# Nanobody substitutions against small ribosomal subunit protein eS17

Target, small ribosomal subunit protein eS17: MGKVRINVVKRTARKLLQMYPDLFTRDFEHNKKVVSQLIEVNSKKLRNQIAGYITHLKKVEERRQKVELREEYL

Starting nanobody, numbered sequentially along the chain: EVQLLESGGGLVQPGGSLRLSCAASGFSSKKGFLSWVRQAPGKGPEWVSGIIGDGDYKMYADSVKGRFTISRDNSKNTLYLQMNSLRAEDTAVYYCARLNPVPFGEPPGNDYRGQGTLVTVSS

Modelled complex:
Amino acid sequence: MGKVRINVVKRTARKLLQMYPDLFTRDFEHNKKVVSQLIEVNSKKLRNQIAGYITHLKKVEERRQKVELREEYL
Amino acid sequence: EVQLLESGGGLVQPGGSLRLSCAASGFSSKKGFLSWVRQAPGKGPEWVSGIIGDGDYKMYADSVKGRFTISRDNSKNTLYLQMNSLRAEDTAVYYCARLNPVPFGEPPGNDYRGQGTLVTVSS
Repeated sequence: MGKVRINVVKRTARKLLQMYPDLFTRDFEHNKKVVSQLIEVNSKKLRNQIAGYITHLKKVEERRQKVELREEYL
Repeated sequence: EVQLLESGGGLVQPGGSLRLSCAASGFSSKKGFLSWVRQAPGKGPEWVSGIIGDGDYKMYADSVKGRFTISRDNSKNTLYLQMNSLRAEDTAVYYCARLNPVPFGEPPGNDYRGQGTLVTVSS
């Protein structure tokens, strides 16, 4: 129940972000709305876990892009 | 059977306006994401705008914010894109797209989109 379900949550989140990178942001409430329109789940907890992981991935991606952009300026 | 039909494209001068329409049929769910995607000659697809649910949440690419307005008429099952202050770089084939919900654990399905409508912005 726990580890297998969490791995599927992470895999789902990565796939959604890969397919629709422009639909997601760093704002969790926005990402919750988008996930609810793309995935049918019977649990708010699962929906929130997917959206939360997408939000995490967007924040990580932004930090990497800021580092790369700063290097190009220097 | 899902069908999307775009219309309203044409030739317009820079600074002009057009309104695109997308007639949708073949689906009964209010869930999903309706959007406009454009493809300029020799370029890849670019997401332009989207609308979630019954029109409560609208999204725009930075390149079109303040100039384009997305809207939806649920009674006619029609999606609109009002395009103002058009620029040459807005020249593209514009597609209406529908992303349907898929069950958790299943792979995401294909997007539904129409054949597109050409917008040309030129002097």

All structures and binding effects described here are computed predictions, and none is a measurement.

## CDR3 and its neighbouring loops

Q: Trial 1 makes K58T and P101A in the starting binder, which is the reference until a variant improves on it. K58 in CDR2 has no steady target contact, while P101 in CDR3 rests against target Q37 and E40. How does the variant fare?

A: It is predicted to fare about equally, so neither substitution is kept. T58 makes no steady contact either, and A101 lies against target L38 and E40. A small side chain seems able to stand in for proline here.

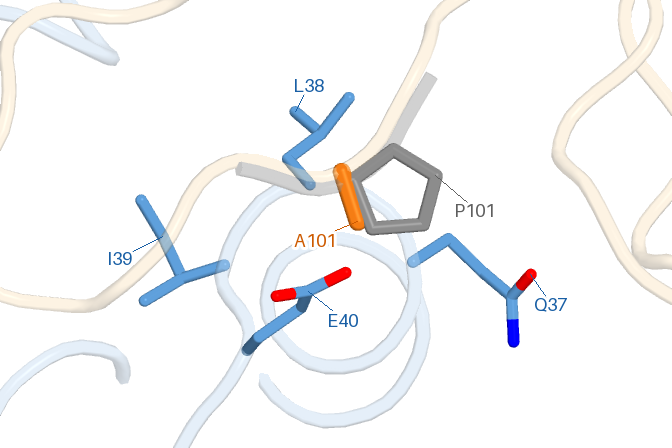
P101A beside target Q37, L38 and E40, with the old side chain gray, the new one orange and target residues blue. Each close-up shows one of several predicted models, with close polar atoms joined by dashes; some don't hold up in repeat predictions, and the text doesn't count them.

Q: Trial 2 pairs F33W with P103E. F33 in CDR1 leans on target L23, and P103 in CDR3 only grazes target E40. Would binding suffer?

A: Yes, predicted binding suffers. The variant cannot be placed reliably, so its contacts are unknown. Tryptophan may crowd the space beside L23, or the new glutamate may repel E40.

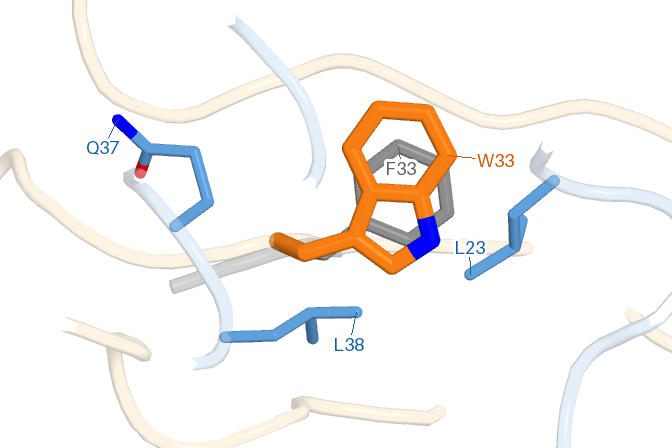
F33W laid onto the reference pose, near target L23, Q37 and L38.

Q: Trial 3 combines Y57W and F104H. Y57 in CDR2 hydrogen-bonds to target H30 and lies against H30 and K33. F104 in CDR3 nestles among target V8, V9, T12, I39, V41, L46 and I50, and its backbone bonds to that of E40. What happens to recognition?

A: Recognition suffers in the prediction, with no dependable pose. Polar histidine probably suits this largely hydrophobic pocket poorly, although the larger ring at binder position 57 could also contribute.

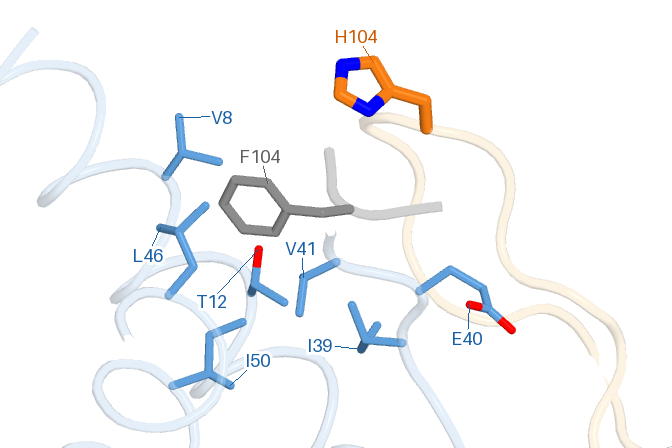
F104H laid onto the reference pose, among target V8, I39, V41, L46 and I50.

Q: Trial 4 makes P101G and P103S, replacing the proline against target Q37 and E40 and the one that brushes E40. What does this do to binding?

A: It weakens predicted binding and leaves the pose uncertain. Proline restricts the backbone, so losing both may make CDR3 more flexible and costlier to hold in its bound shape.

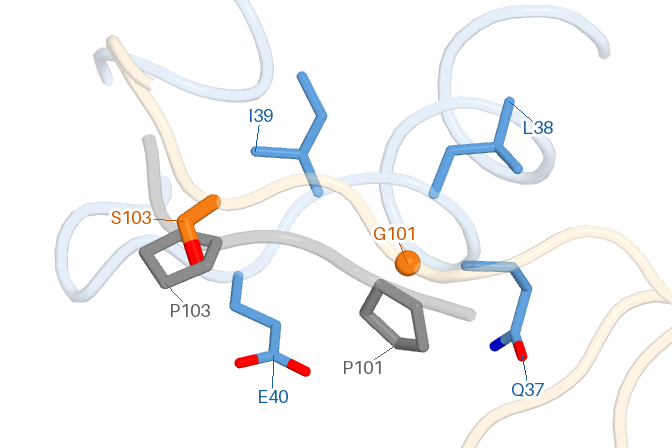
P101G and P103S beside target Q37, L38, I39 and E40.

Q: Trial 5 introduces P103D, at the fringe of target E40, and F104Y, in the hydrophobic pocket. Would the binder lose grip?

A: Yes, its grip is expected to loosen. No reliable structure shows why, but burying a hydroxyl without a partner and placing an acid near E40 are both plausible costs.

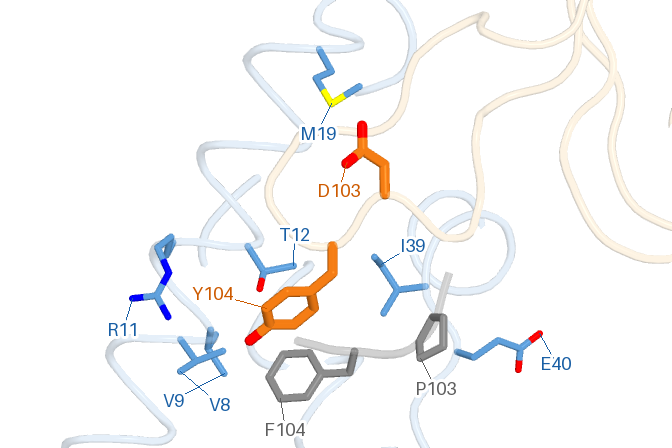
F104Y and P103D laid onto the reference pose, near target V8, V9, T12, I39 and E40.

Q: Trial 6 makes Y57D and P103L, replacing the ring against target H30 and K33 and the proline that skims E40. Gain, loss, or no real change?

A: A predicted loss, with the new contacts unresolved. Aspartate may be too short to cover the surface that tyrosine does, or the loop may miss its proline.

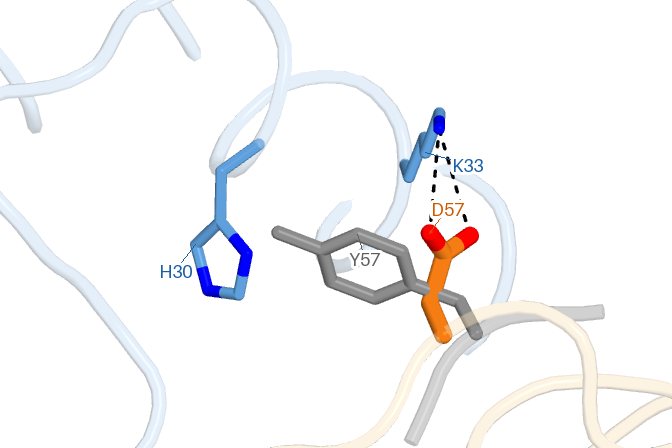
Y57D beside target H30 and K33.

Q: Trial 7 makes V102Y and P108E in CDR3. V102 forms backbone-to-backbone hydrogen bonds with target L38 and E40, and P108 sits against target K15 and M19. How does this variant compare with the reference?

A: It is predicted to fare worse, and its placement is uncertain. A bulky tyrosine might disturb the backbone pairing, while glutamate might give up nonpolar contact with M19 despite the positive K15 nearby.

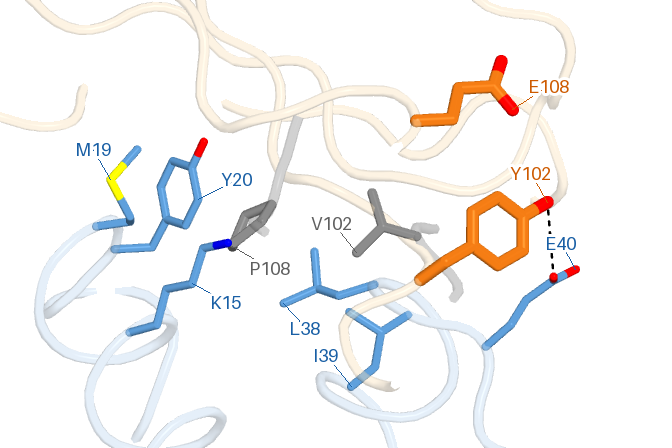
V102Y and P108E with target K15, M19, L38 and E40.

Q: Trial 8 pairs D54A with P101S. D54 in CDR2 has no lasting target contact, while P101 touches target Q37 and E40. Would binding suffer?

A: No, it is predicted to hold steady, though without a trustworthy pose. As in trial 1, binder position 101 appears to tolerate a small replacement. The reference stays the same.

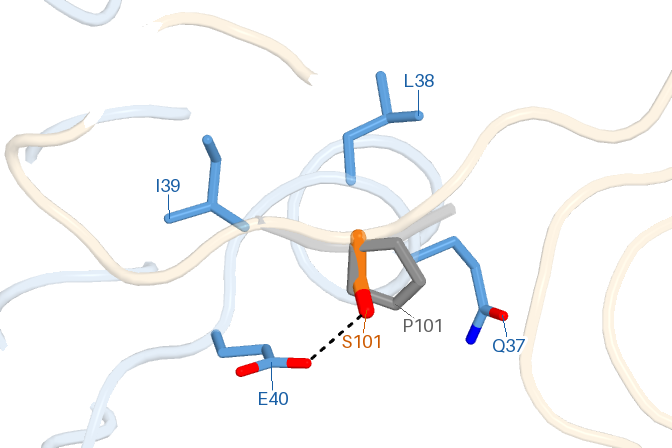
P101S beside target Q37, L38, I39 and E40.

Q: Trial 9 makes G53D and F104L. G53 in CDR2 just reaches target Q37, and F104 occupies the hydrophobic pocket. How is recognition affected?

A: Predicted recognition looks essentially the same. The pose is uncertain, but leucine may preserve enough nonpolar bulk to serve the pocket without an aromatic ring.

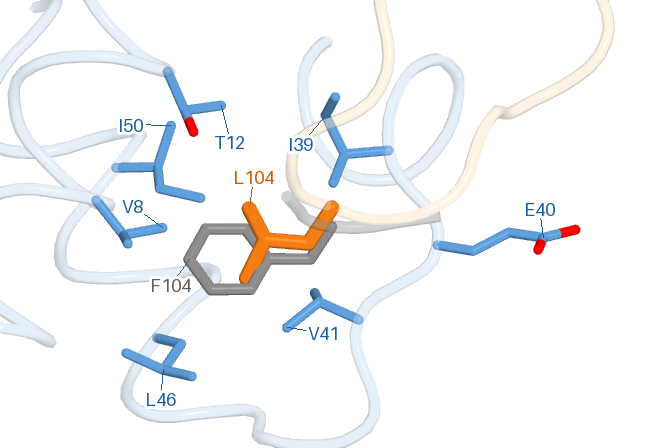
F104L among target V8, I39, V41, L46 and I50.

Q: Trial 10 combines K31Y and P108Q. K31 in CDR1 lightly touches target S36 and Q37, and P108 rests on target K15 and M19. What does the pair do to binding?

A: It weakens computed binding, and no clear pose emerges. Both pairs that put a polar residue at binder position 108 do worse, which suggests a role for the proline without isolating it.

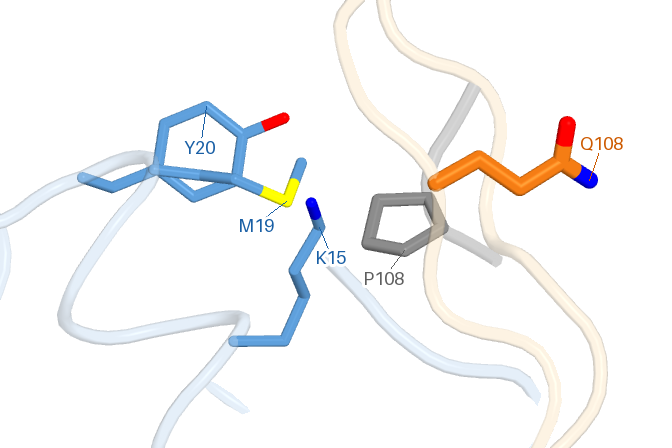
P108Q beside target K15, M19 and Y20.

Q: Trial 11 makes F33Y and Y57L. F33 contacts target L23, while Y57 contacts target K33 and hydrogen-bonds to H30. Would the grip loosen?

A: No, the modelled grip stays about the same, and the pair is not kept. Y33 still meets L23, and L57 touches H30 but loses the hydrogen bond and K33. Elsewhere, binder K31 settles against target Q37 and framework W47 loses target L23. The hydrogen bond to H30 therefore seems dispensable, at least in this combination.

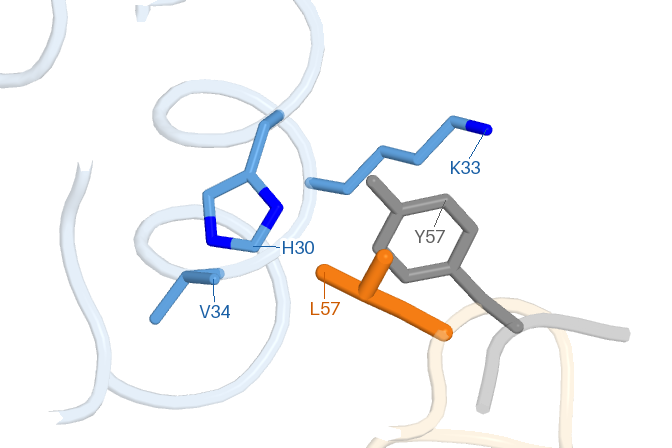
Y57L beside target H30, K33 and V34.

Q: Trial 12 introduces Y57M, at the contact with target H30 and K33, and F104G, at the hydrophobic pocket. Gain, loss, or no real change?

A: A loss is predicted, with no reliable placement. Glycine leaves no side chain to fill the pocket, a likely cost, though the methionine's share cannot be separated.

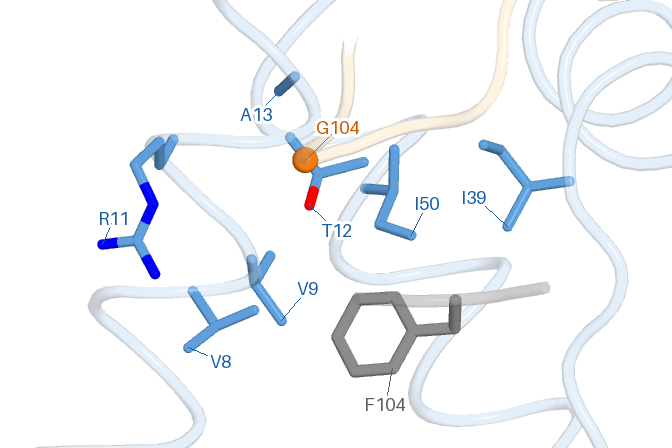
F104G laid onto the reference pose, near target V8, V9, T12, I39 and I50.

Q: Trial 13 makes P101L and F104W, enlarging the residue against target Q37 and E40 and the one in the pocket. How does the variant fare?

A: It fares worse in the prediction, and its contacts cannot be assigned. Both new side chains are hydrophobic, so size or shape may be the difficulty at either site.

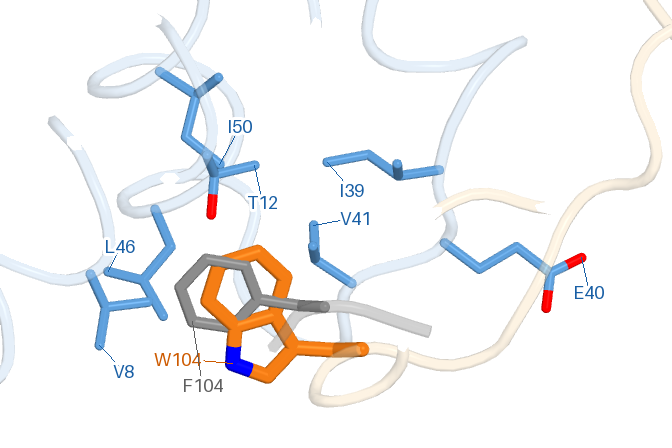
F104W among target V8, I39, V41, L46 and I50.

## The surface around target L23 and Q37

Q: Trial 14 pairs F33L with I52L. F33 lies against target L23, and I52 in CDR2 against target Q37. Would binding suffer?

A: No, predicted binding improves, and this variant becomes the reference. L33 keeps the contact with L23, while L52 reaches target K33 as well as Q37. The leucines may fit this helical surface more comfortably, but neither can be credited alone.

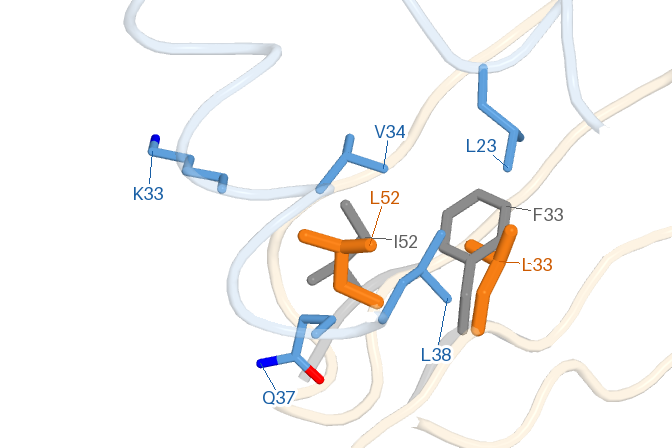
I52L and F33L with target L23, K33, V34, Q37 and L38.

## Target Y20 and the hydrophobic pocket

Q: Trial 15 makes G109P and D111E in CDR3. Neither old residue has a steady target contact in the current reference, although D111 hydrogen-bonds to target Y20 in the starting design. What is the effect on recognition?

A: Predicted recognition improves greatly, and both substitutions join the reference. The backbone of P109 hydrogen-bonds to Y20, while E111 only brushes it. Replacing flexible glycine with proline may hold the loop in a shape suited to that bond, though the longer acid could also help.

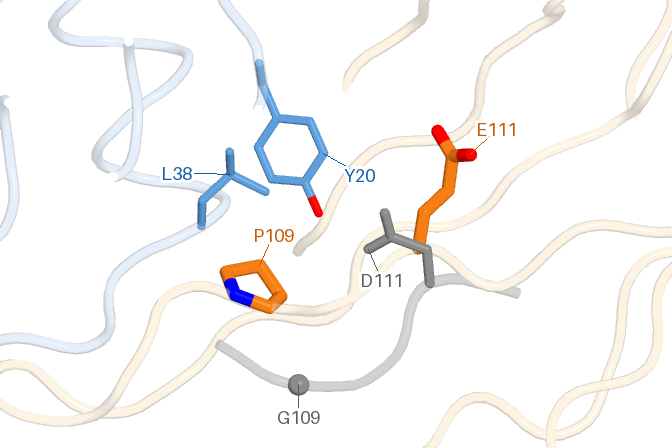
G109P and D111E near target Y20 and L38.

Q: Trial 16 combines D54A and L99S. In this reference, D54 touches and hydrogen-bonds to target Q37, and L99 in CDR3 lies against target Y20 and L38. What does the pair do to binding?

A: It weakens predicted binding and is set aside. A54 bonds to Q37 through its backbone, and S99 touches and hydrogen-bonds to Y20 but loses L38. Binder L33, L52 and M59 gain contacts with target Y20, V34 and L23, respectively. However, binder P108 loses target L16, and P109 loses its bond to Y20. The new contacts may not repay the loss of leucine's bulk and the disturbance to CDR3.

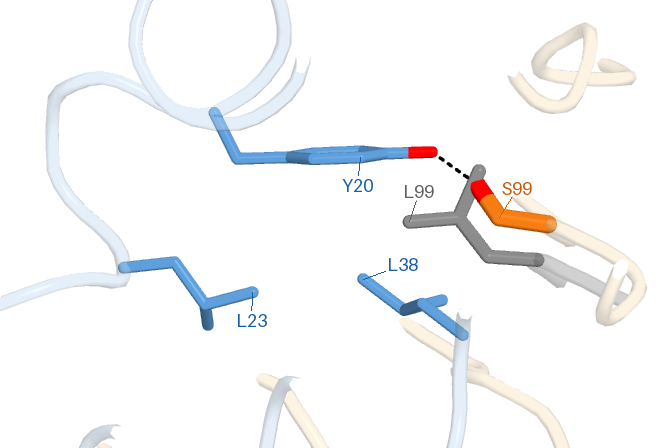
L99S beside target Y20, L23 and L38.

Q: Trial 17 makes D54G and F104N. D54 bonds to target Q37, while F104 sits among target V8, V9, I39, V41, L46 and I50 and pairs with the backbone of E40. Would the binder lose grip?

A: Yes, its predicted grip loosens sharply, so the reference stands. Neither new residue holds a steady target contact, and binder P108 and P109 again lose their links to target L16 and Y20. Small, polar asparagine probably fails to anchor the loop in the pocket, and D54G may add to the damage.

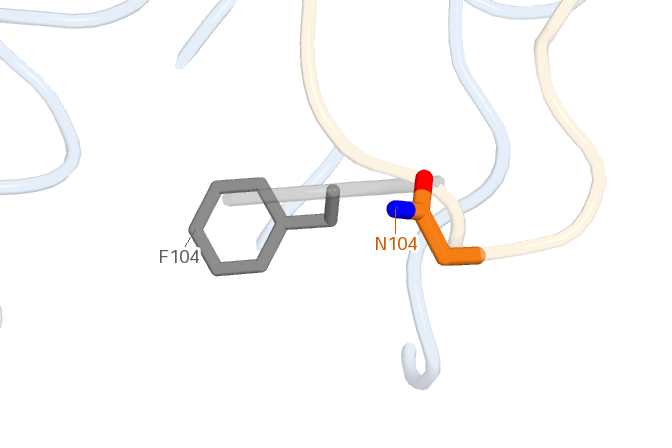
F104N, with the reference binder laid onto the variant's pose.

## Around target L23, L38 and E40

Q: Trial 18 introduces L33I and E111D. L33 rests on target L23, and E111 grazes target Y20. Gain, loss, or no real change?

A: No real change is predicted, and the pair is not kept. I33 contacts target L38 instead of L23, apparently trading one nonpolar partner for another, and D111 still only grazes Y20. The tolerance for aspartate hints that G109P matters more in trial 15, though it is never tested alone.

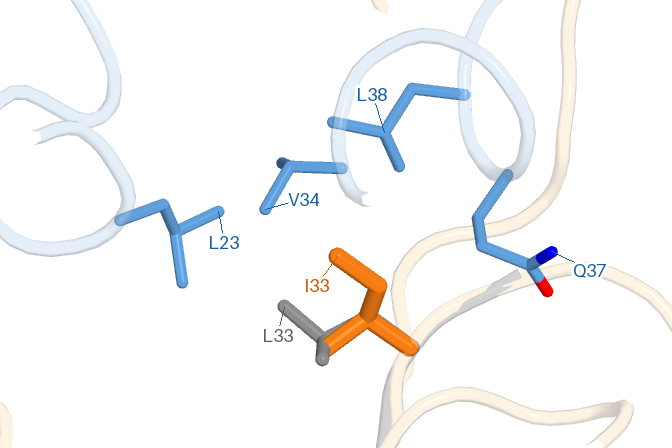
L33I among target L23, V34, Q37 and L38.

Q: Trial 19 pairs L33I with P103K. L33 touches target L23, and P103 has only a glancing contact with target E40. How does this variant fare against the reference?

A: It is predicted to fare better, and both substitutions are kept. I33 again meets target L38, while K103 scarcely reaches E40. Comparison with trial 18 points toward the lysine without isolating it, and the contacts do not explain the gain. Longer-range attraction to E40 is plausible, since the pairs with glutamate, aspartate, serine or leucine here all do worse.

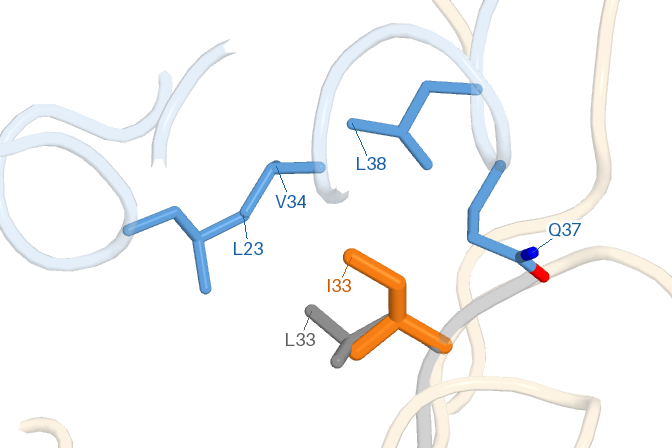
L33I beside target L23, V34, Q37 and L38.

## The interface as a whole

The best design overall comes from trial 19. It carries F33I, I52L, P103K, G109P and D111E, and is predicted to bind far better than the start, with a confidently modelled interface.

Its sequence is: EVQLLESGGGLVQPGGSLRLSCAASGFSSKKGILSWVRQAPGKGPEWVSGILGDGDYKMYADSVKGRFTISRDNSKNTLYLQMNSLRAEDTAVYYCARLNPVKFGEPPPNEYRGQGTLVTVSS

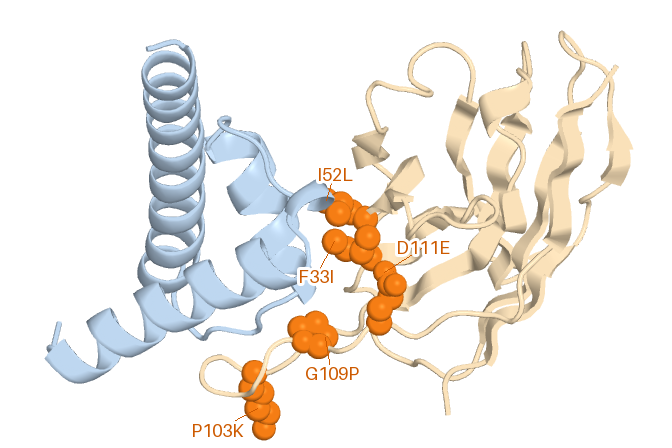
The final complex, with the target pale blue, the binder pale orange and side chains that differ from the start as orange spheres.

The predictions favor a binder anchored through CDR3. Position 104 needs a nonpolar side chain sized for the pocket of target V8, V9, I39, V41, L46 and I50: phenylalanine fits, and leucine may serve. The backbones of binder V102 and F104 pair with the target's L38 to E40 stretch. Around them, proline or a small residue such as alanine or serine suits position 101, and lysine appears to suit 103.

The rest of the loop does best with hydrophobic L99 against target Y20 and L38, P108 against target K15, L16 and M19, and P109 offering its backbone to Y20. Binder E111 also makes a backbone bond to Y20 in the final model, though either acid seems acceptable there.

Outside CDR3, the predictions favor aliphatic side chains at binder positions 33 and 52. Binder G32 and G53 make backbone hydrogen bonds to target Q37, binder Y57 and M59 cover target H30, and framework W47 covers target D22 and L23.

The choices to avoid are glycine, polar residues or larger rings at 104, acids at 103, polar replacements at 99 or 108, and removing the prolines at 101 and 103 together. Every trial changes two residues, so each of these preferences is an inference from paired substitutions.